Reading an antibody interface on PemK

The binder, an antibody Fv, covers a patch of the growth inhibitor PemK from Arcobacteraceae where largely hydrophobic strands meet a loop bearing two aspartates. All structures and outcomes here are computed predictions, not assay measurements.

Target: MNILQYNIYTFNSENSEEMIYAVVLSPNEMNEVLKTVIVAPLCNQCDITPTTFLIDDITRVRLDQITTIEKINVDNYIAKINDSQIQKIKNTLDEMLIK

Starting binder: VH: EVQLVESGGGLIQPGGSLRLSCVVSGFDDGFYRLSWIRQAPGKGLEWVSVIYLMGIKSYADSVKGRFTISRDSSQNTLYLQMNSLRAEDTAVYYCARAFEDEPAWGQGTLVTVSS VL: DIQMTQSPSPLSASVGDRVTITCQASQDIKNKLNWYQQKPGKAPKLLIHDASSLQAGVPSRFSGSGSGTDFTFTISSLQPEDIATYYCQQNYGNLKTFGGGTKVEIK

A model of the two together, with the target as the first chain:
Amino acid sequence: MNILQYNIYTFNSENSEEMIYAVVLSPNEMNEVLKTVIVAPLCNQCDITPTTFLIDDITRVRLDQITTIEKINVDNYIAKINDSQIQKIKNTLDEMLIK
Amino acid sequence: EVQLVESGGGLIQPGGSLRLSCVVSGFDDGFYRLSWIRQAPGKGLEWVSVIYLMGIKSYADSVKGRFTISRDSSQNTLYLQMNSLRAEDTAVYYCARAFEDEPAWGQGTLVTVSS
Amino acid sequence: DIQMTQSPSPLSASVGDRVTITCQASQDIKNKLNWYQQKPGKAPKLLIHDASSLQAGVPSRFSGSGSGTDFTFTISSLQPEDIATYYCQQNYGNLKTFGGGTKVEIK
């Protein structure tokens, strides 16, 4: 399975029976070469903060919880976020990390 | 353009079961935020069920425990399993992206529950 | 469940009239209120989302306003093609309830 930037996948967790839903943030050049991808996890009905944003009424992307996951743990493709949501991610990351 | 095509409707006796399918094509942004909405003949619209991206499901009280929404992202298909059907379940069932971003509705499939 | 009470139902008006339909929610839904148009034998069509935002391609004679619990849908000058049933729908809770509908007819 090719892991693509701004796609949402499920990932196996070594410490939990629950799947991790996450959007891939790392560029495709990195995704192709490295053993890992950089992701932001999703949550349902979690606290609203400037670093979370809504994608389907109840599901949020947690940009304050960016992490790295090994590609061997990827399970299934779920969805691709749209251009508006991509722009929201970029704007939030710029404010958080770059300024 | 997103297109939604429902199938699986028909005539069934009370207590019976049907499974509705909704095939979705023209995806640009993934397979989520889909709902089943029904309309009894000559009546208003009734929201039936929705499935969210992480698999959380919600149901109208009138169908809870009898209907099950599910999806198969590999086949781009949304399902509604309808068990213990009653006369009041008679309706046209629409598959829809009924939320504001890119609204799309299917043409509906008729379910008739009659003795 | 969030209950949606829609009025009037039905409504008769003449071509050129200003038509007003109201919708009340049983609790605060912010601006998360949609308006749909449905013509006989057709699937519903979204006209207005988030109380006042027109969908692309929707004529400017259609408008919406309100927030909280009280919402208004207006057709500024009724046209013959506007004969339809209009529904409000709350999009705030997990249960996406519709109002009872308002059938608009020409006198």

Binder residues are marked HC (heavy chain) or LC (light chain) and numbered sequentially along each chain; unmarked residues belong to the target. Each mutant is built on and compared with the template, the best design so far.

HC Asp29, in CDR-H1, grazes Lys80 and Asn82, while LC Lys96, in CDR-L3, forms a salt bridge with Asp57. What does HC Asp29Thr + LC Lys96Tyr do to affinity?

Result: Predicted affinity drops sharply, and the template stays. No reliable pose emerges. Losing the salt bridge may matter, but either change could be responsible.

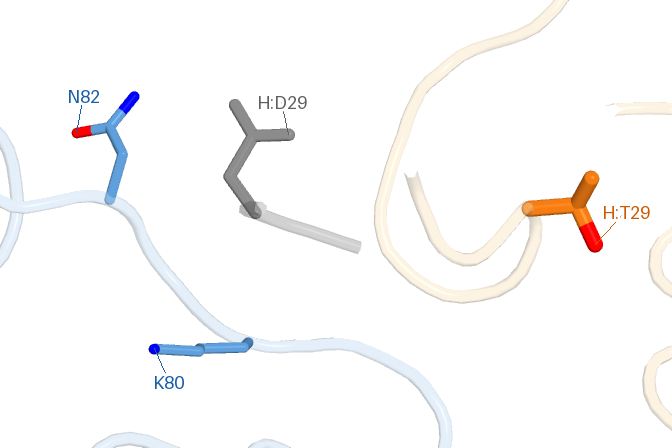
HC Asp29Thr near Lys80 and Asn82, laid onto the template's pose, with the old side chain gray, the new orange and target residues blue. The close-ups each come from a single predicted structure, whose polar contacts are dashed; the text follows the consensus of the predictions, so the two can differ.

In CDR-H2, HC Leu53 rests on Ile8 and Ile78 and hydrogen-bonds through its backbone to Asp56. HC Ile56 lies against Asn44 and Ile58. Does HC Leu53Ile + HC Ile56Asn bind more tightly?

Result: Yes, predicted binding is tighter, and this becomes the template. HC Ile53 trades Ile78 for Ile55. HC Asn56 keeps Ile58 and hydrogen-bonds to Asn44, plausibly suiting that polar neighbor, though neither change is tested alone.

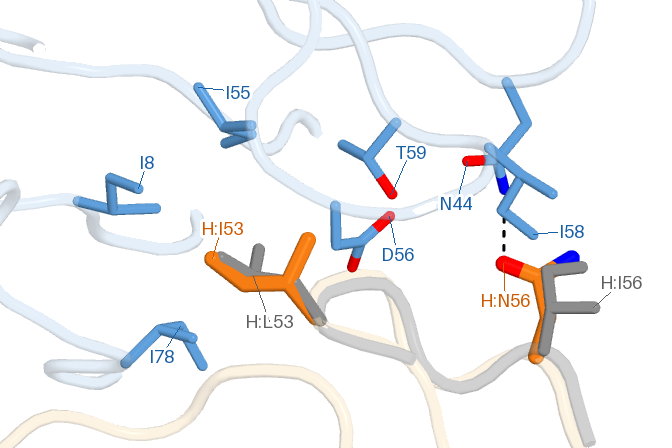
HC Leu53Ile + HC Ile56Asn with Ile8, Asn44, Ile55, Ile58 and Ile78.

HC Tyr52, in CDR-H2, lies across Asp56, Asp57 and Ile58. LC Asn91, in CDR-L3, just brushes Asp57. Does HC Tyr52Leu + LC Asn91Arg make the binder less sticky?

Result: Yes, it is predicted to be less sticky, so the template stays. HC Leu52 touches the same residues and LC Arg91 bridges to Asp57, but HC Asn56 loses Ile58. The broad aromatic ring may fit this loop better than leucine.

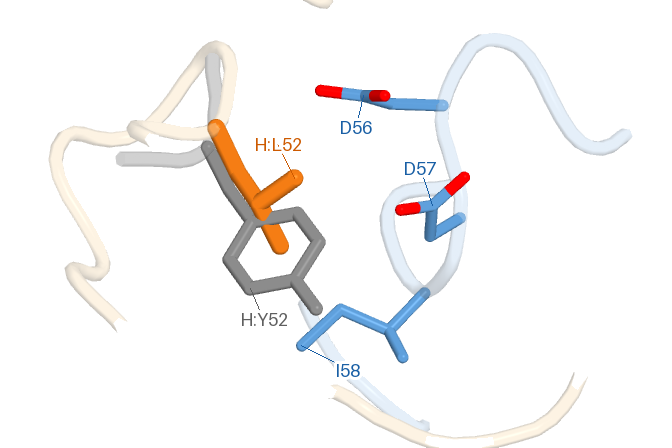
HC Tyr52Leu with Asp56, Asp57 and Ile58.

HC Arg33, in CDR-H1, leans on Asp56 and forms a salt bridge with Asp57, on the loop HC Tyr52 covers. Does HC Arg33Asn + HC Tyr52Asn improve recognition?

Result: No, predicted recognition is far worse, and both changes are dropped. HC Asn33 hydrogen-bonds to Asp57; HC Asn52 bonds to Asn44 and keeps Ile58 but leaves both aspartates. Shrinking two large residues may leave the loop poorly covered.

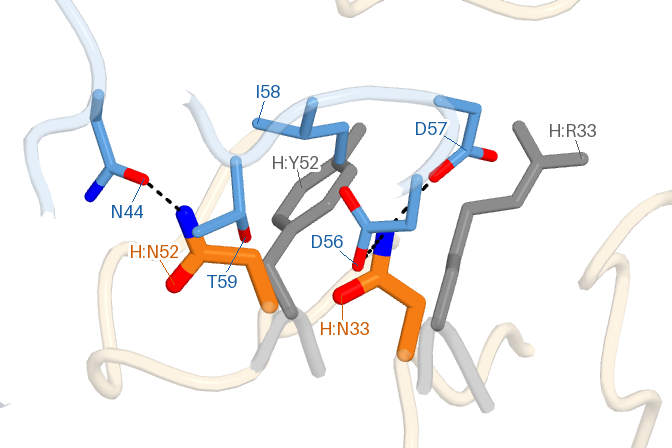
HC Arg33Asn + HC Tyr52Asn with Asn44, Asp56, Asp57 and Ile58.

HC Phe31, in CDR-H1, only skims Ile78 and Ala79. How does HC Phe31Asp affect affinity?

Result: Predicted affinity is about the same, and the template stays. HC Asp31 makes no lasting contact, which suggests the ring contributes little.

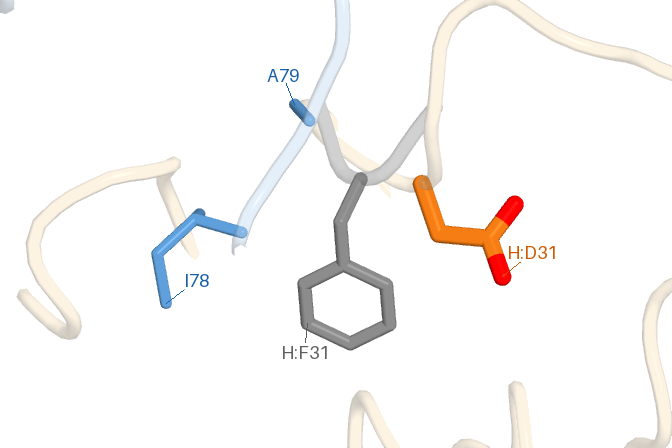
HC Phe31Asp beside Ile78 and Ala79.

HC Asp29 lightly touches Lys80, and HC Asn56 bonds to Asn44 while resting on Ile58. Is binding tighter with HC Asp29Ser + HC Asn56Ser?

Result: No, predicted binding is much weaker, and neither change is kept. The model finds no dependable pose. This again happens with HC Asp29 replaced, so its charge near Lys80 may matter, but the accompanying changes could explain both cases.

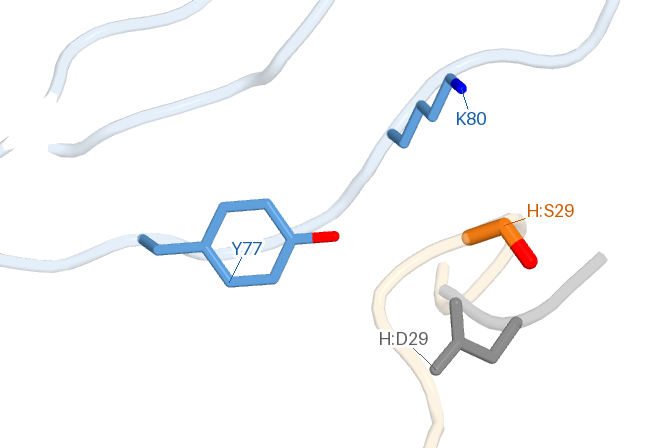
HC Asp29Ser with Tyr77 and Lys80.

HC Met54, in CDR-H2, nestles among Tyr21, Leu42, Cys43 and Thr59, with a backbone hydrogen bond to Tyr21. Does HC Met54Leu cost stickiness?

Result: Yes, the mutant is predicted to be far less sticky, and the template stays. Its placement is uncertain. Flexible, unbranched methionine may fit this site in a way that leucine cannot easily copy.

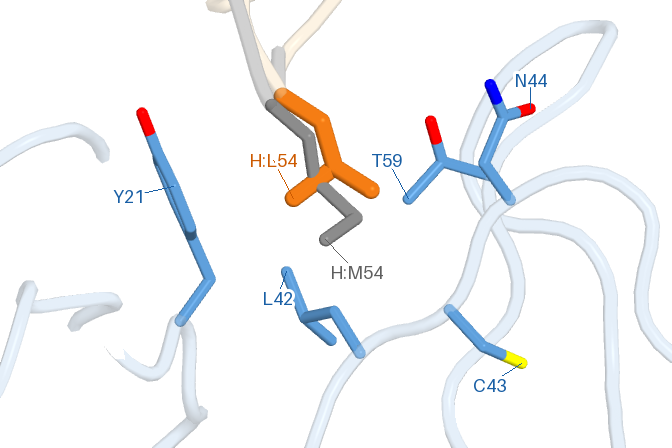
HC Met54Leu with Tyr21, Leu42, Cys43 and Thr59.

HC Asp28, in CDR-H1, has no stable contact. HC Tyr52 covers the acidic loop, and HC Asn56 meets Asn44 and Ile58. Does HC Asp28Glu + HC Tyr52Arg + HC Asn56Arg improve recognition?

Result: No, predicted recognition worsens, and the template stays. HC Glu28 gains a backbone bond to Tyr77, HC Arg52 bridges to Asp57, and HC Arg56 bonds to Gln45 instead of Asn44. Meanwhile HC Ile53 loses Ile55 and Asp56, so the long arginines may unseat CDR-H2.

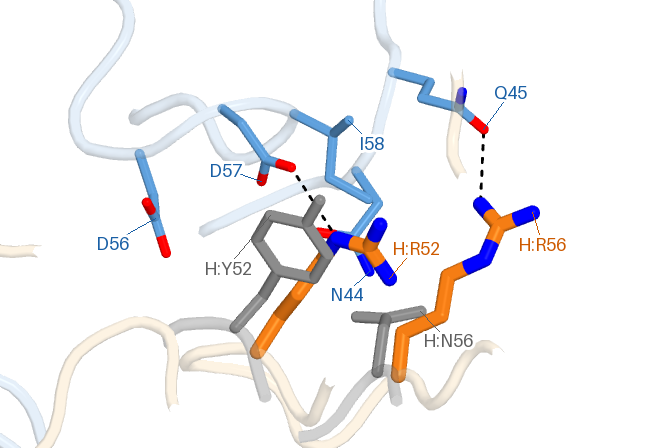
HC Tyr52Arg + HC Asn56Arg with Asn44, Gln45, Asp57 and Ile58.

HC Phe31 grazes Ile78 and Ala79, while HC Ile53 contacts Ile8 and Ile55 and makes its backbone bond to Asp56. What happens to affinity with HC Phe31His + HC Ile53Leu?

Result: Predicted affinity falls, and the template stays. HC His31 finds no steady partner, and HC Leu53 packs against Ile8 and Ile78 without the Asp56 bond. That loss may outweigh a new backbone bond between HC Gly30 and Lys80.

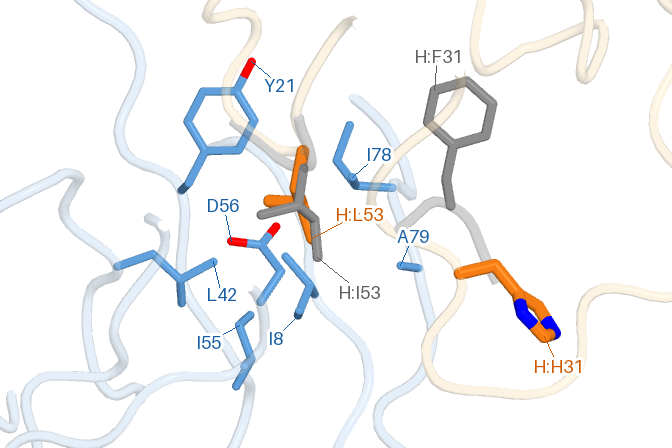
HC Phe31His + HC Ile53Leu with Ile8, Ile55, Asp56, Ile78 and Ala79.

HC Arg33 still leans on Asp56 and pairs with Asp57. Does HC Arg33Ser bind more tightly?

Result: Yes, predicted binding is tighter, making this the template. HC Ser33 hydrogen-bonds to both aspartates, HC Tyr32 settles on Asp56, and HC Phe31 bonds backbone to backbone with Ile78. HC Ile53 loses Ile55 and Asp56, and HC Tyr32 its bond to Gln85. Removing arginine's bulk may let CDR-H1 sit better, outweighing the lost salt bridge.

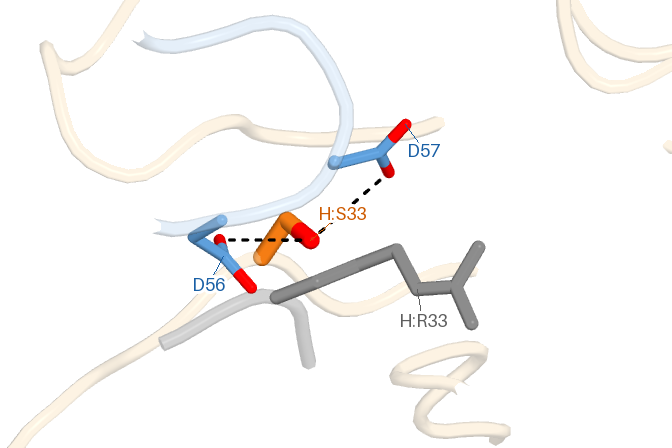
HC Arg33Ser with Asp56 and Asp57.

HC Ser33 now bonds to both aspartates, while LC Asn91 hardly reaches Asp57. Is HC Ser33Gln + LC Asn91Arg less sticky?

Result: No, it is predicted to be stickier and becomes the template. HC Gln33 packs against both aspartates and bonds to the side chain and backbone of Asp57. LC Arg91 adds a salt bridge there, and HC Ile53 regains Ile55 and Asp56. The charge may be better supplied from the light chain, although the same arginine did not rescue HC Tyr52Leu.

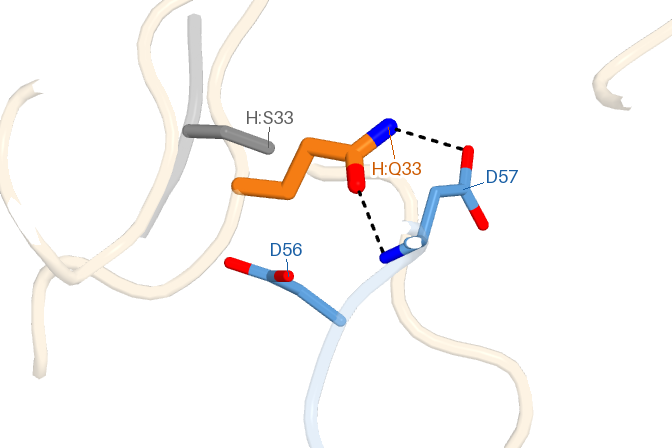
HC Ser33Gln with Asp56 and Asp57.

HC Phe31 skims Ile78 and Ala79, and HC Met54 sits among Tyr21, Leu42, Cys43 and Thr59. Is recognition improved by HC Phe31Asp + HC Met54Leu?

Result: No, predicted recognition is essentially unaffected, and the template stays. The pose shifts: HC Leu54 exchanges Cys43 for Ile8, HC Asp31 bonds to the Lys80 backbone, and HC Asp29 bridges to Lys80. HC Asp28 nears the like-charged Asp83. Gains and losses may cancel.

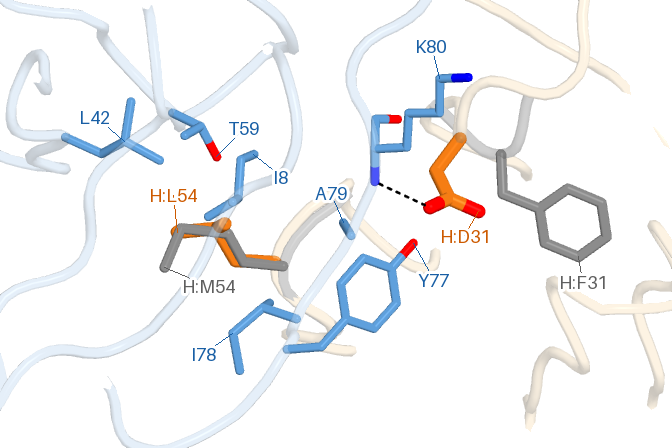
HC Phe31Asp + HC Met54Leu with Ile8, Leu42, Ala79 and Lys80, the old binder laid onto the new pose.

HC Gln33 touches both aspartates and hydrogen-bonds to Asp57, which also pairs with LC Lys96. What does HC Gln33Lys + LC Lys96His do to affinity?

Result: Predicted affinity falls steeply, and the template stays. HC Lys33 bridges to Asp57 but loses Asp56, while the mostly neutral LC His96 offers only a hydrogen bond. Where the positive charge sits seems to matter, though the two effects cannot be separated.

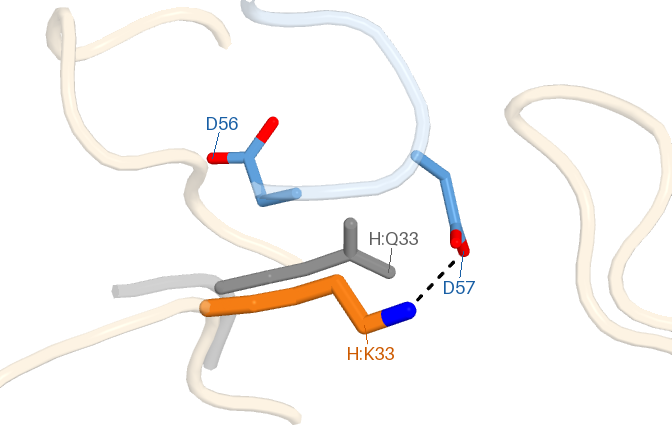
HC Gln33Lys with Asp56 and Asp57.

HC Met54 retains its packing and its backbone bond to Tyr21. On this template, does HC Met54Leu alone tighten binding?

Result: No, predicted binding is weaker, and methionine stays. HC Leu54 touches the same four residues but lacks the backbone bond. Leucine again seems a less comfortable fit, with a cost that depends on the surrounding sequence.

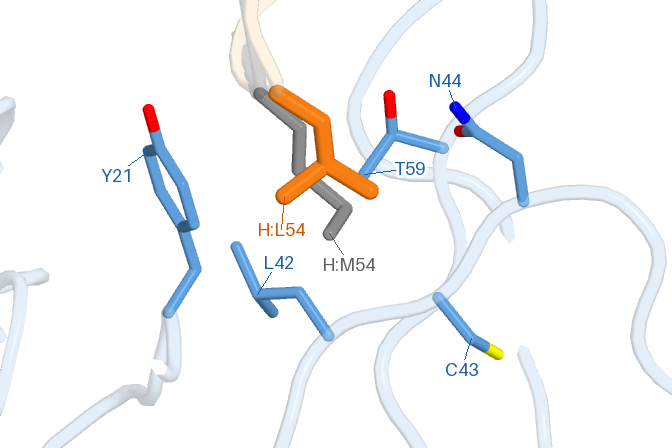
HC Met54Leu with Tyr21, Leu42, Cys43 and Thr59.

HC Asp28 rests on Asn82, HC Phe31 brushes Ile78 and Ala79, and HC Ile53 contacts Ile55, Thr59 and, through its backbone, Asp56. Does HC Asp28Asn + HC Phe31Asp + HC Ile53Leu reduce stickiness?

Result: No, it is predicted to be stickier and becomes the template. HC Asn28 grazes Lys80, while HC Asp31 and HC Asp29 make backbone bonds to Ile78 and Tyr77. HC Leu53 reaches Ile8 and Ile78, this time keeping the Asp56 bond. CDR-H1 may lie better along the strand, but no single change can claim the gain.

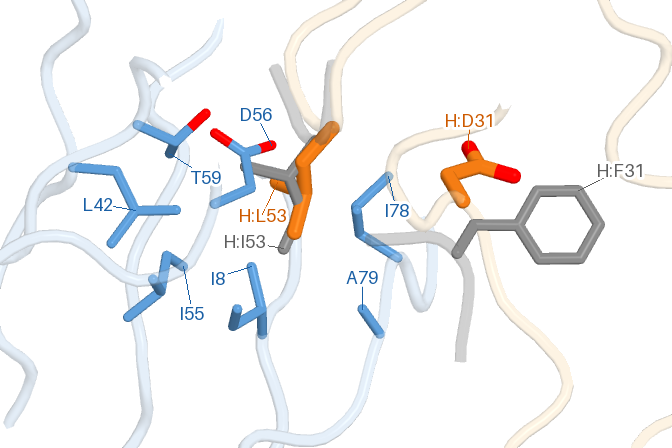
HC Phe31Asp + HC Ile53Leu with Ile8, Asp56, Ile78 and Ala79.

HC Gln33 and LC Arg91 both engage Asp57, and HC Asn56 bonds to Asn44. Does HC Gln33Arg + HC Asn56Ile + LC Arg91Asn, restoring three starting residues, improve recognition?

Result: No, predicted recognition is far worse, and the template stays. HC Arg33 bridges to Asp57, but LC Asn91 scarcely reaches it, and HC Ile56 only packs on Asn44 and Ile58. The backbone bonds to Tyr77 and Ile78 also vanish, suggesting that these positions together influence how CDR-H1 sits.

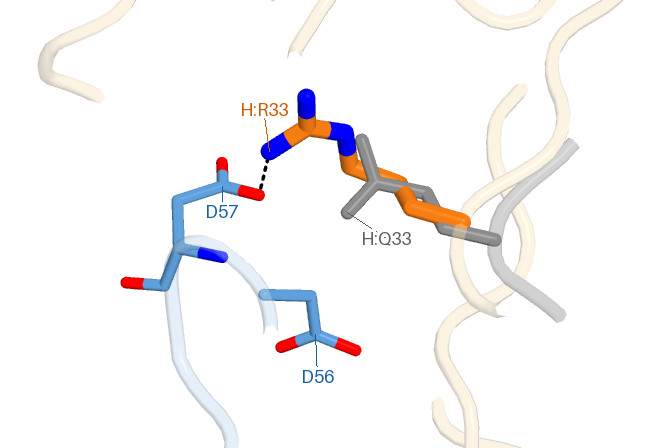
HC Gln33Arg with Asp56 and Asp57.

The best design carries HC Asp28Asn + HC Phe31Asp + HC Arg33Gln + HC Ile56Asn + LC Asn91Arg, with HC Leu53 restored. It is predicted to bind far better than the start, through a confidently modelled interface.

Final binder: VH: EVQLVESGGGLIQPGGSLRLSCVVSGFNDGDYQLSWIRQAPGKGLEWVSVIYLMGNKSYADSVKGRFTISRDSSQNTLYLQMNSLRAEDTAVYYCARAFEDEPAWGQGTLVTVSS VL: DIQMTQSPSPLSASVGDRVTITCQASQDIKNKLNWYQQKPGKAPKLLIHDASSLQAGVPSRFSGSGSGTDFTFTISSLQPEDIATYYCQQRYGNLKTFGGGTKVEIK

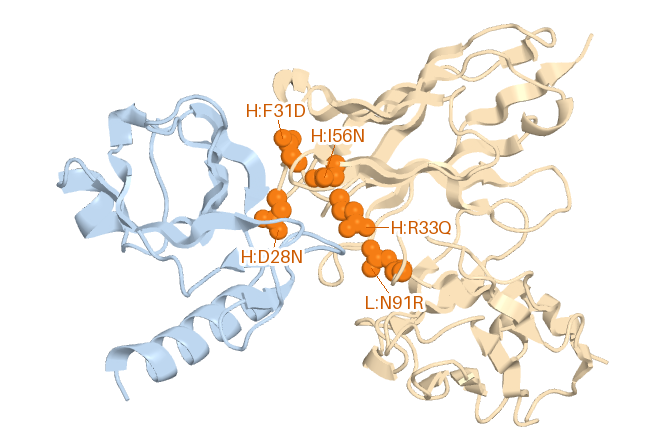
The final complex, with the target pale blue, the binder pale orange and side chains that differ from the start as orange spheres.

What does this target want? At Asp56 and Asp57, the predictions favor a neutral hydrogen bonder such as HC Gln33, with positive charge from LC Arg91 and LC Lys96. They favor aromatic HC Tyr52 over Ile58, aliphatic HC Leu53 or HC Ile53 against the hydrophobic surface, flexible HC Met54 by Tyr21 and Leu42, and polar HC Asn56 facing Asn44. Along Tyr77 to Lys80, backbone bonding appears more useful than a ring at HC position 31.

The predictions discourage arginine at HC position 33 and, in most settings, leucine at HC position 54. Replacing HC Asp29, HC Tyr52 or LC Lys96 also looks risky, although each was changed only alongside other residues. A new salt bridge is not enough by itself: several mutants gain one and are still predicted to bind more weakly.